# Fitting an antibody to a helix and an acidic loop

The site on the DUF6894 domain-containing protein from Methylobacterium posed a problem of mixed chemistry. Nonpolar side chains from a helix and a strand lay beside a loop rich in aspartate. Burying nonpolar surface is generally favorable, but taking water away from a charge is costly unless a new partner compensates.

Target sequence: MPRYFFDIQDGIDVRDDQGIELPDMIAVRAEAHRALAELVSHQSQRGGAVQIRADVRDGEGERVLTATLLIVSEFLDEGRDGPGGH

Starting antibody Fv: VH: EVQLLESGGGLVQPGGSLRLSCAASGFDILLSTLSWVRQAPGKGLEWVSSIRVLFDATYYADSVKGRFTISRDNSKNTLYLQMNSLRAEDTAVYYCARLHYQERDGELGMPVWGQGTTVTVSS VL: QAVLTQPASLSASPGASASLTCTLRSGINVGDYNIYWYQQKPGSPPQYLLRYKSDSDKQQGSGVPSRFSGSKDASANAGILLISGLQSEDEADYYCMIRLIDPYVFGGGTKLTVL

Here is the predicted structure of the unmutated complex.
């Protein structure tokens, strides 16, 4: 079964030098999505913009997938009339 | 400061069970590979089990497969080792460790060992 | 055959140098691996000393004196821990380790005695 290496960028770069065995690129994408979701939910003290990237390499060292999770949020009362006007 | 702190060791009869805990502080276990390593009295170091936390990928020495289960609780930043069907040869000090250098983290990525917790399996 | 082989014991005099070897099994090339070294004193957990892959790719543990160094002997297929200027506190057990698929392997350890 092919081995894939998941490098994670979440404020800091984490290089994967061990890898995991996955059967195909559909499984690789699914695992990248699962990993990104877990990273977002694990870190509760994030601001209004969160970006985490997974860069996947194959056993020959070639980049075969990039997956990016981006969440941008803002409070809906921004810019309302009143004291402090945003 | 990066630290690992084991607990849960004790005296147990053959066939019994124990659950070891390893509380990590100073780093987030989610991006780490963490390990249990044991040392029988007067003997060398023996790798027992590892987990790549983000992928929940687990690895076991042949001597413990089917009897030991490594797991974690990311919300508690804690690693576990469930040991079942214990045998006299499982008697050892059990260390929790991060066994390899995480280059991107500099000094905070260096290998680190806990103090160990003693498991004695005896009739 | 053991993946990593270390001599069981080694003795050296204070002030001298000790060369501790960690020999990899045939079929596993020392050039491909980071060799990790740990020191263990009686009653204490192991402590990280250093990692060596090449002269341009190595790392000293925090607070580890520069008299501890790593190297490789390609002809012997071995990693080497050199301890120069031996002191009595260097008397300890020394373990080497490499990362494989399963994923860590330790040597059997060398007991260093400083006479």
């Amino acid at each position: 079964m092919p081995r894939y290496f998941f490098d994670i960028q979440d404020g800091i770069d984490v290089r994967d030098d061990q890898g995991i065995e996955l059967p195909d690129m559909i499984a690789v994408r699914a695992e990248a999505h699962r990993a990104l979701a877990e990273l977002v939910s694990h870190q509760s003290q994030r601001g209004g913009a969160v970006q985490i990237r997974a860069d996947v390499r194959d056993g020959e060292g070639e980049r075969v997938l990039t997956a990016t999770l981006l969440i941008v949020s803002e409070f809906l009362d921004e810019g309302r009339d009143g004291p402090g006007g945003h | 400061e990066v630290q690992l702190l084991e607990s849960g060791g004790g005296l147990v009869q053959p066939g019994g069970s124990l659950r070891l805990s390893c509380a990590a502080s100073g780093f987030d276990i989610l991006l780490s590979t963490l390990s249990w390593v044991r040392q029988a009295p007067g003997k060398g170091l023996e790798w027992v089990s590892s987990i790549r936390v983000l992928f929940d990928a687990t690895y076991y020495a042949d001597s413990v497969k089917g009897r030991f289960t490594i797991s974690r609780d990311n919300s508690k930043n804690t690693l576990y080792l469930q040991m079942n069907s214990l045998r006299a040869e499982d008697t050892a000090v059990y260390y929790c460790a991060r066994l390899h250098y995480q280059e991107r983290d500099g000094e905070l990525g260096m290998p680190v060992w806990g103090q160990g917790t003693t498991v004695t399996v005896s009739s | 055959q053991a993946v990593l082989t270390q001599p069981a014991s080694l003795s050296a005099s204070p002030g001298a140098s000790a060369s501790l070897t960690c020999t990899l099994r045939s079929g596993i090339n020392v050039g491909d691996y980071n060799i990790y070294w740990y020191q263990q004193k009686p009653g204490s957990p192991p402590q990280y000393l250093l990692r060596y892959k090449s002269d341009s790719d190595k790392q000293q543990g925090s607070g580890v004196p520069s008299r501890f160094s790593g190297s490789k002997d390609a002809s012997a297929n071995a990693g080497i821990l050199l301890i120069s200027g031996l002191q009595s506190e260097d008397e300890a057990d020394y373990y080497c380790m490499i990362r494989l698929i399963d994923p860590y392997v330790f040597g059997g350890g060398t007991k260093l005695t400083v006479l």

All structures and changes in binding described here were computed, not measured. Numbering runs sequentially along each chain, and binder residues are labelled VH or VL. Each round modified the current lead, initially the starting design.

## CDR-H1 and CDR-H2 across the site

In round 1, the binder bearing asparagine in place of VH Leu30, lysine in place of VH Leu31, leucine in place of VH Tyr59 and tyrosine in place of VL Ile101 was predicted to stick worse than the current lead. Both original leucines had rested against target Leu39, so polar replacements may have spoiled a nonpolar contact. The variant could not be placed reliably, and no single substitution could be blamed.

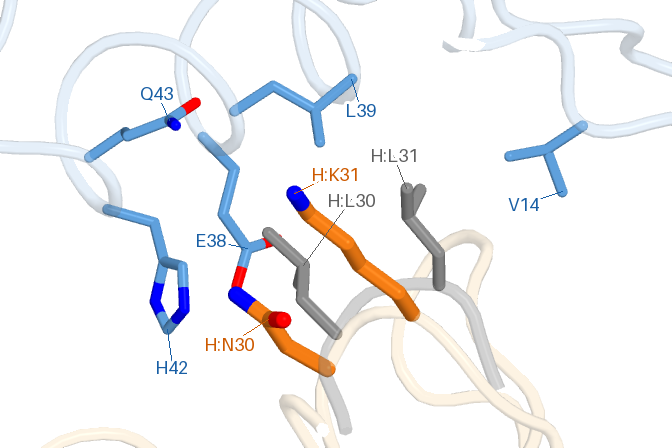
Asparagine at VH 30 and lysine at VH 31 are overlaid on the earlier pose near target Val14, Leu39 and His42, with old side chains gray, new ones orange and target residues blue. Only one of the repeated predictions is pictured each time, with dashes for its possible hydrogen bonds; the discussion ignores those that don't recur across predictions.

In round 2, leucine in place of VH Phe55 undermined the predicted interaction. The phenyl ring had nestled against target Phe6, Ile20 and Glu31, whereas leucine gave no dependable binding geometry. A smaller, branched side chain probably could not cover the same surface.

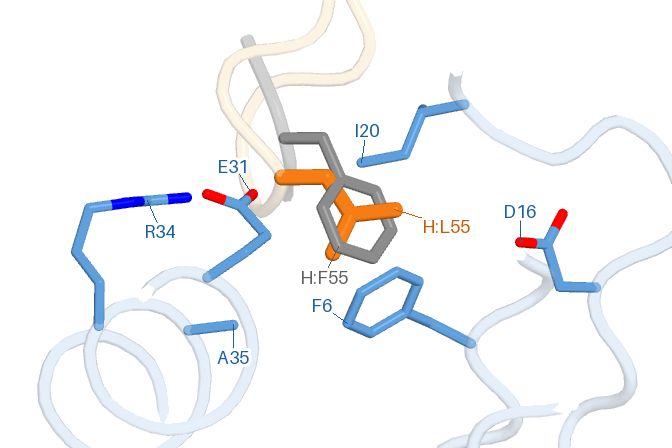
Leucine in place of VH Phe55 is shown near target Phe6, Ile20 and Glu31.

With tyrosine in place of VH Leu30, serine in place of both VH Thr33 and VH Arg52, and methionine in place of VH Asp105, the target was predicted to be engaged less well in round 3. Serine could not keep the salt bridge from VH Arg52 to target Asp16. That was one plausible cost, but the substitutions came together and the new orientation was uncertain.

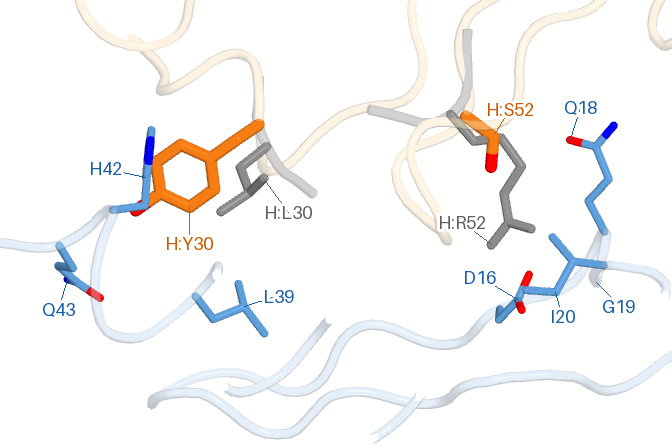
Tyrosine at VH 30 and serine at VH 52 are overlaid on the earlier pose near target Asp16, Leu39 and His42.

## CDR-H3 and the tip of CDR-H2

Once lysine was introduced in place of VH Arg104 in round 4, modelled binding became neither appreciably tighter nor weaker. Arginine had lain against target Ile12 and Asp13. Lysine touched target Asp13 and Arg15, and backbone hydrogen bonds joined it to the former and VH Gln102 to the latter. The rearrangement brought no clear benefit, so arginine stayed.

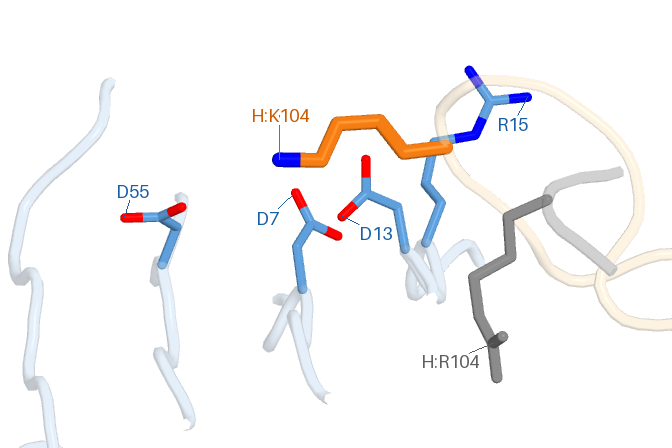
Lysine in place of VH Arg104 is shown near target Asp13 and Arg15, with the old binder overlaid on the new pose.

Following the introduction of serine in place of VH Asp105 in round 5, the design was expected to bind more tightly. Aspartate had only grazed target Ile12, while serine settled against it and made a backbone hydrogen bond with target Asp13. VH Leu31 also reached target Ile8, and VL Arg99 hydrogen-bonded to target Gln18. Closer seating in this setting probably helped, and the variant became the current lead.

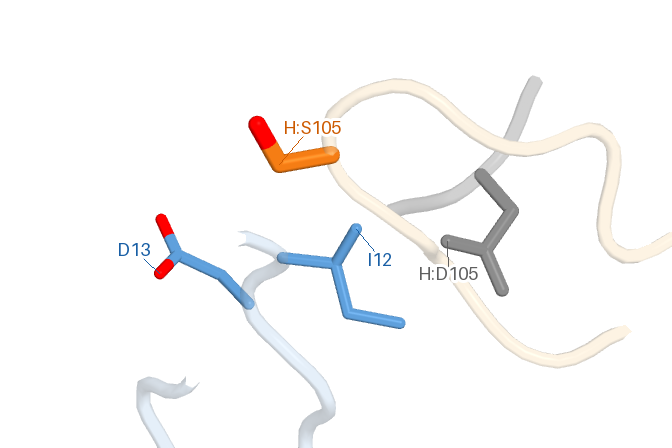
Serine in place of VH Asp105 is shown near target Ile12 and Asp13, with the old binder overlaid on the new pose.

Round 6 put asparagine in place of VH Leu54; the design was now predicted to bind far less readily. Leucine had sat among target Ile8, Ala35 and Leu39, and the variant found no convincing placement. Although similar in size, asparagine carries an amide that these nonpolar side chains presumably could not satisfy.

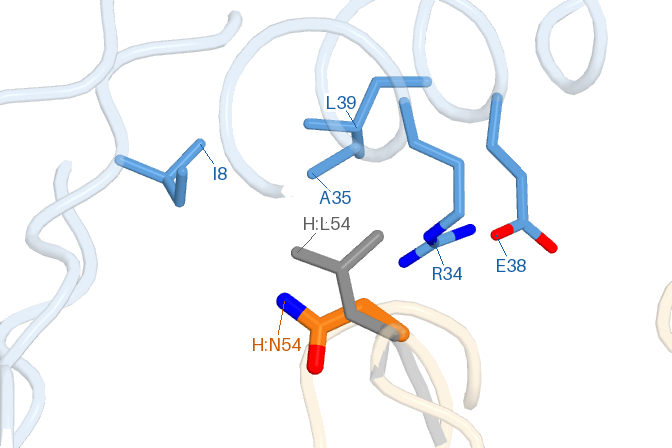
Asparagine in place of VH Leu54 is overlaid on the earlier pose near target Ile8, Ala35 and Leu39.

In round 7, the binder bearing arginine in place of VH His100 was computed to stick worse than the current lead. Histidine had scarcely reached target Asp17, and arginine formed a salt bridge with it. However, VL Arg99 lost its own bridge to that aspartate and its hydrogen bond to target Gln18. The arginines appeared to compete for one partner.

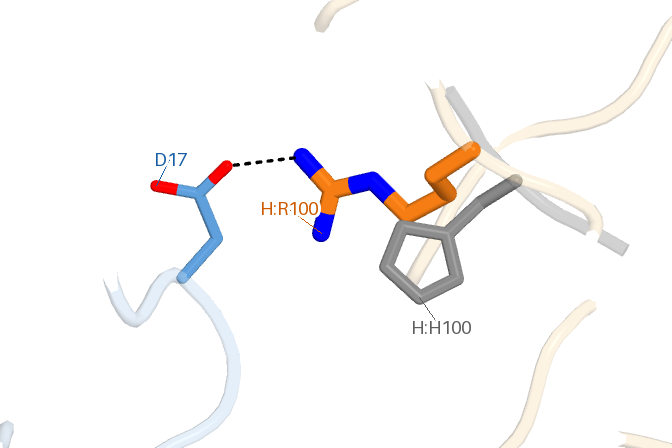
Arginine in place of VH His100 is shown beside target Asp17.

In round 8, methionine in place of VH Leu54 severely undermined the modelled interaction. No trustworthy arrangement replaced leucine's fit among target Ile8, Ala35 and Leu39. Since methionine is also nonpolar, this result and the asparagine result together suggested that the patch needed leucine's branched shape as well as its hydrophobicity.

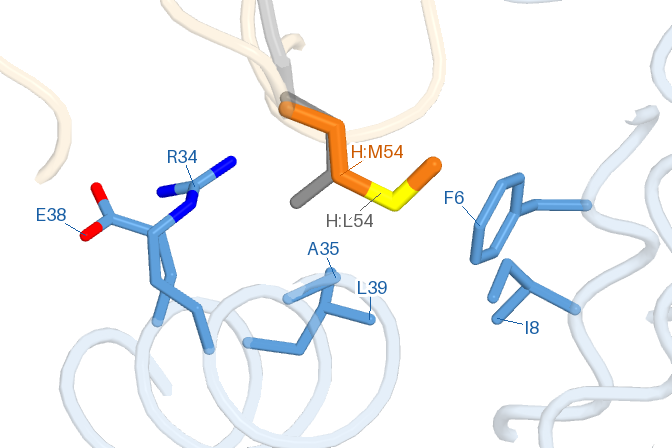
Methionine in place of VH Leu54 is shown near target Ile8, Ala35 and Leu39.

With tyrosine in place of VH Glu107 in round 9, predicted engagement of the target was poorer. Neither side chain made lasting contact with the target, but VL Arg99 lost its hydrogen bond to target Gln18, suggesting an indirect effect. The round 5 design remained the current lead.

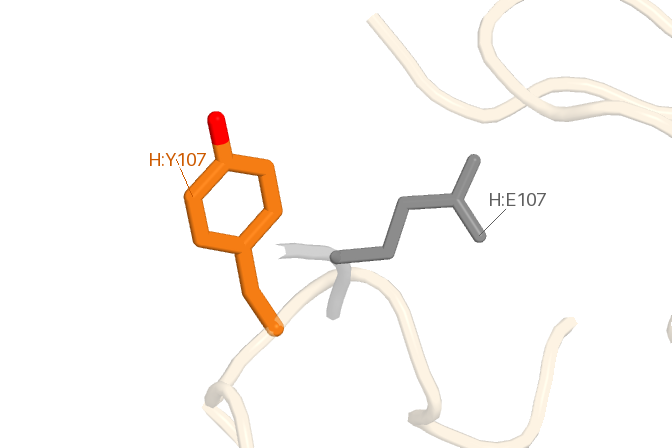
Tyrosine in place of VH Glu107 is shown with the old binder overlaid on the new pose and no target residue close enough to draw.

## Along the target's acidic loop

Round 10 introduced aspartate in place of VH Ser32, lysine in place of VH Arg52, glutamate in place of VH Met110 and threonine in place of VL Ile101, and the design became a far tighter predicted binder. Lysine kept the salt bridge to target Asp16 and lay against target Gly19 and Ile20, whereas arginine had touched target Gln18 and hydrogen-bonded to the glycine's backbone. VH positions 32 and 110 had no persistent target contact before or after, and threonine only brushed target Arg3, where isoleucine had rested.

Elsewhere, VH Thr33, Leu54 and Arg104 gained contact with target Gln18, Glu38 and Val14, respectively. VH Leu31 left target Leu39, and VL Arg99 lost its salt bridge to target Asp17 and its hydrogen bond to target Gln18. This round alone could not apportion the credit, and all four substitutions passed into the current lead.

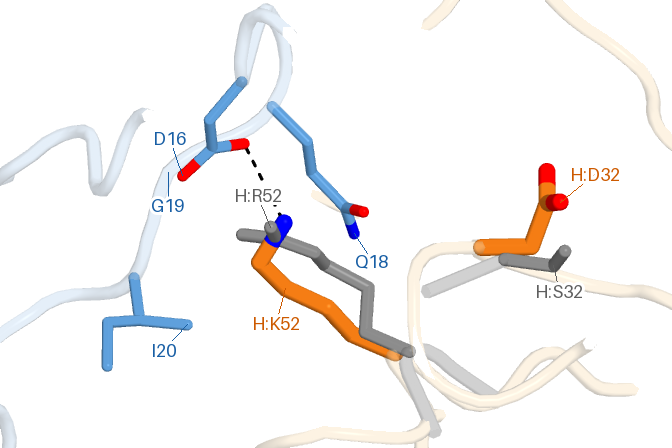
Lysine at VH 52 and aspartate at VH 32 are shown with target Asp16, Gln18, Gly19 and Ile20.

Following the introduction of isoleucine in place of VH Leu31 in round 11, the design was expected to bind about as tightly as the current lead. Isoleucine kept contact with target Ile12 and Val14 but lost target Ile8. This position seemed to tolerate a change in branching, and leucine was retained.

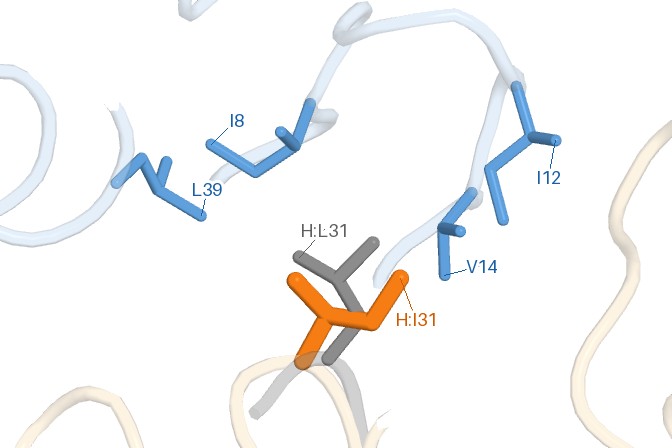
Isoleucine in place of VH Leu31 is shown near target Ile8, Ile12 and Val14.

Round 12 put isoleucine in place of VH Arg104; the design was now computed to bind less readily. Arginine had leaned on target Val14, while isoleucine merely skimmed target Ile12, Asp13 and Val14. Given the earlier tolerance of lysine, the position probably favored length, positive charge or both.

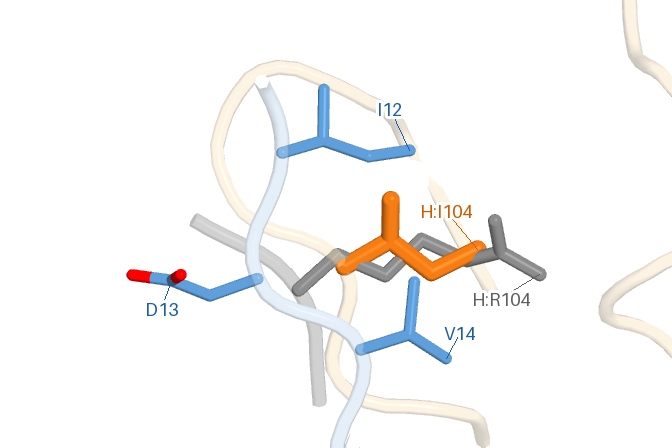
Isoleucine in place of VH Arg104 is shown near target Ile12, Asp13 and Val14.

In round 13, the binder bearing phenylalanine in place of VH Ser105 was predicted to stick far worse than the current lead. The backbone pairing with target Asp13 survived, but serine's packing and side-chain hydrogen bond there disappeared. VH Glu103 also lost its packing against target Arg15, although VH Leu31 regained target Leu39. The ring was probably too bulky where the backbones ran close together.

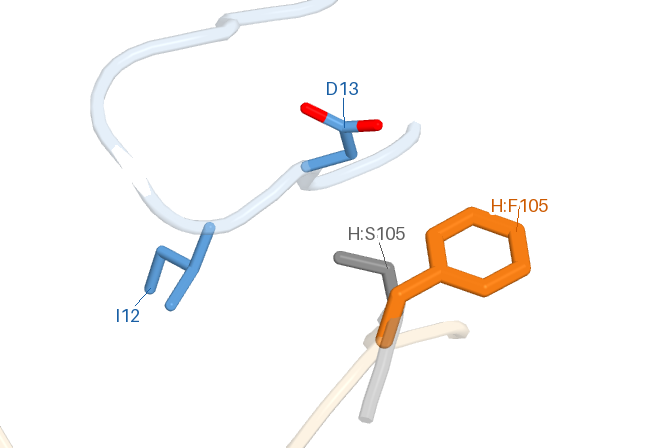
Phenylalanine in place of VH Ser105 is shown near target Ile12 and Asp13.

In round 14, serine in place of VL Arg99 left the computed interaction essentially undisturbed. Arginine had hydrogen-bonded to the backbone of target Asp17 and touched target Gln18. Serine made no stable contact, but VH His100 now met that glutamine, perhaps compensating. The substitution was not carried forward.

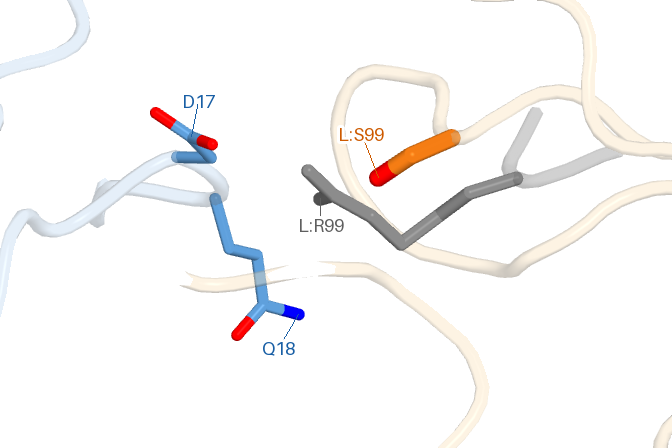
Serine in place of VL Arg99 is shown with target Asp17 and Gln18.

With aspartate in place of VH Ser105 in round 15, the target was predicted to be engaged better than by the current lead. Aspartate kept the backbone pairing with target Asp13 despite their like charges. VH His100 gained a hydrogen bond and VL Arg99 a salt bridge to target Asp17, and VL Thr101 settled against target Arg3. These gains may have outweighed the lost packing of VH Leu31 on target Ile8 and VH Glu103 on target Arg15. The variant became the current lead, reversing round 5 and suggesting that the preferred residue depended on the surrounding sequence.

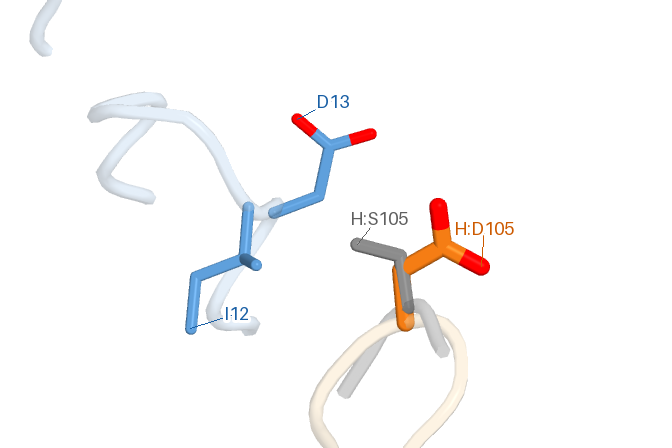
Aspartate in place of VH Ser105 is shown near target Ile12 and Asp13.

## CDR-H2 between loop and helix

Once arginine was introduced in place of VH Lys52 in round 16, the design became a weaker predicted binder. Arginine still bridged to target Asp16 but traded packing on target Gly19 and Ile20 for its earlier contacts. VH His100 lost its hydrogen bond to target Asp17, and VH Gln102 replaced VH Glu103 in bonding to the backbone of target Arg15. This isolated reversal supported a contribution from lysine in round 10.

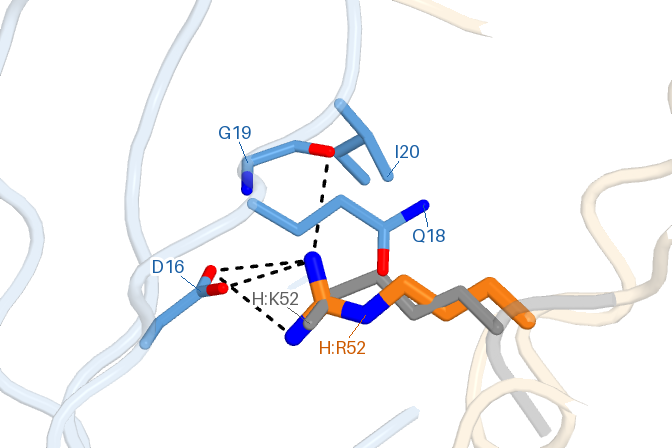
Arginine in place of VH Lys52 is shown near target Asp16, Gln18, Gly19 and Ile20.

Round 17 combined aspartate in place of VH Leu54, arginine in place of VH His100, isoleucine in place of VH Glu103 and serine in place of VH Asp105, after which the design was expected to bind far less tightly. No reliable complex emerged. A charge facing target Ile8, Ala35 and Leu39 was a likely liability, but arginine at VH 100 and serine at VH 105 had each also lost a direct comparison, so the cause could not be isolated.

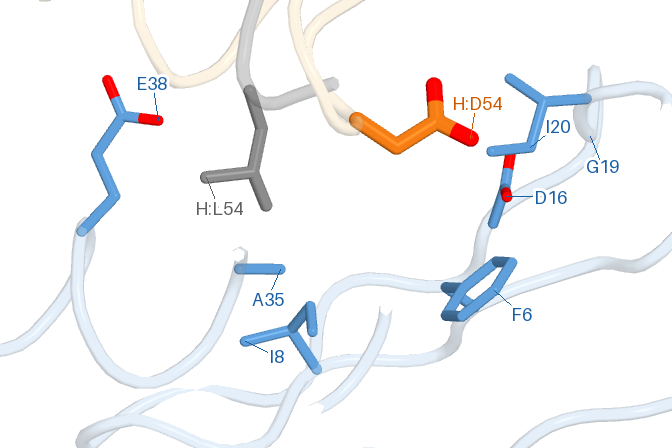
Aspartate in place of VH Leu54 is overlaid on the earlier pose near target Phe6, Ile8, Ala35 and Glu38.

Round 18 put leucine in place of VH Lys52; the design was now predicted to bind far less readily. Leucine touched only target Gln18, abandoning the bridge to target Asp16, and VH Thr33 lost its hydrogen bond to that glutamine. New contacts from VH Gln102, VH Asp105 and VL Arg99 apparently could not make up for the missing charge pair.

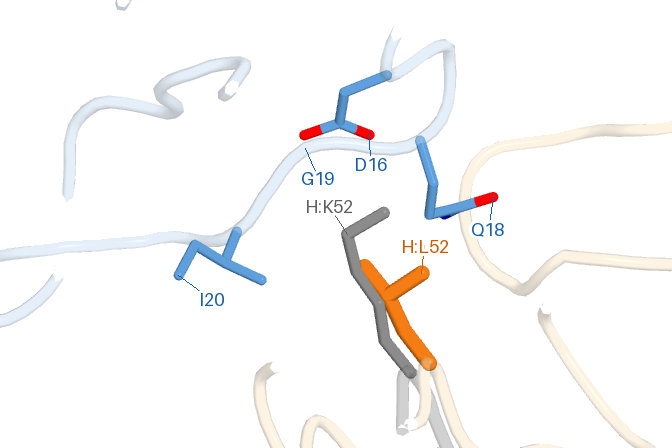
Leucine in place of VH Lys52 is shown near target Asp16, Gln18, Gly19 and Ile20.

## The interface as a whole

The best design came from round 15 and was predicted to bind far better than the start. It differed by VH Asp32, VH Lys52, VH Glu110 and VL Thr101.

Final sequence: VH: EVQLLESGGGLVQPGGSLRLSCAASGFDILLDTLSWVRQAPGKGLEWVSSIKVLFDATYYADSVKGRFTISRDNSKNTLYLQMNSLRAEDTAVYYCARLHYQERDGELGEPVWGQGTTVTVSS VL: QAVLTQPASLSASPGASASLTCTLRSGINVGDYNIYWYQQKPGSPPQYLLRYKSDSDKQQGSGVPSRFSGSKDASANAGILLISGLQSEDEADYYCMIRLTDPYVFGGGTKLTVL

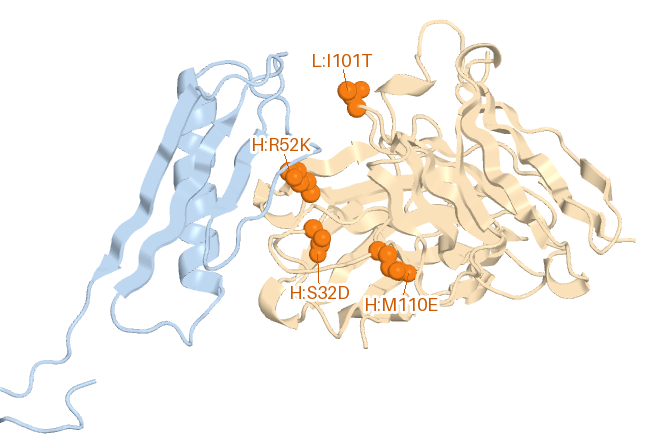
The whole final complex is shown with the target pale blue, the binder pale orange and the side chains that differ from the start as orange spheres.

The predictions favored an interface centered on CDR-H2: leucine at VH 54 against target Ile8, Ala35 and Leu39, an aromatic ring at VH 55 against target Phe6 and Ile20, and a positive charge at VH 52, preferably lysine, paired with target Asp16. In the confidently modelled final complex, VH Asp28, Leu30, Arg72 and Asn74 also held the helix around target Glu38 and His42, though none was tested alone.

Along the target loop, the predictions favored a long, basic side chain at VH 104 and a small, polar one at VH 105, with serine or aspartate preferred according to context. They disfavored a polar or unbranched replacement at VH 54, a smaller side chain at VH 55, loss of charge at VH 52, an aromatic ring at VH 105 or VH 107, and a second arginine competing for target Asp17.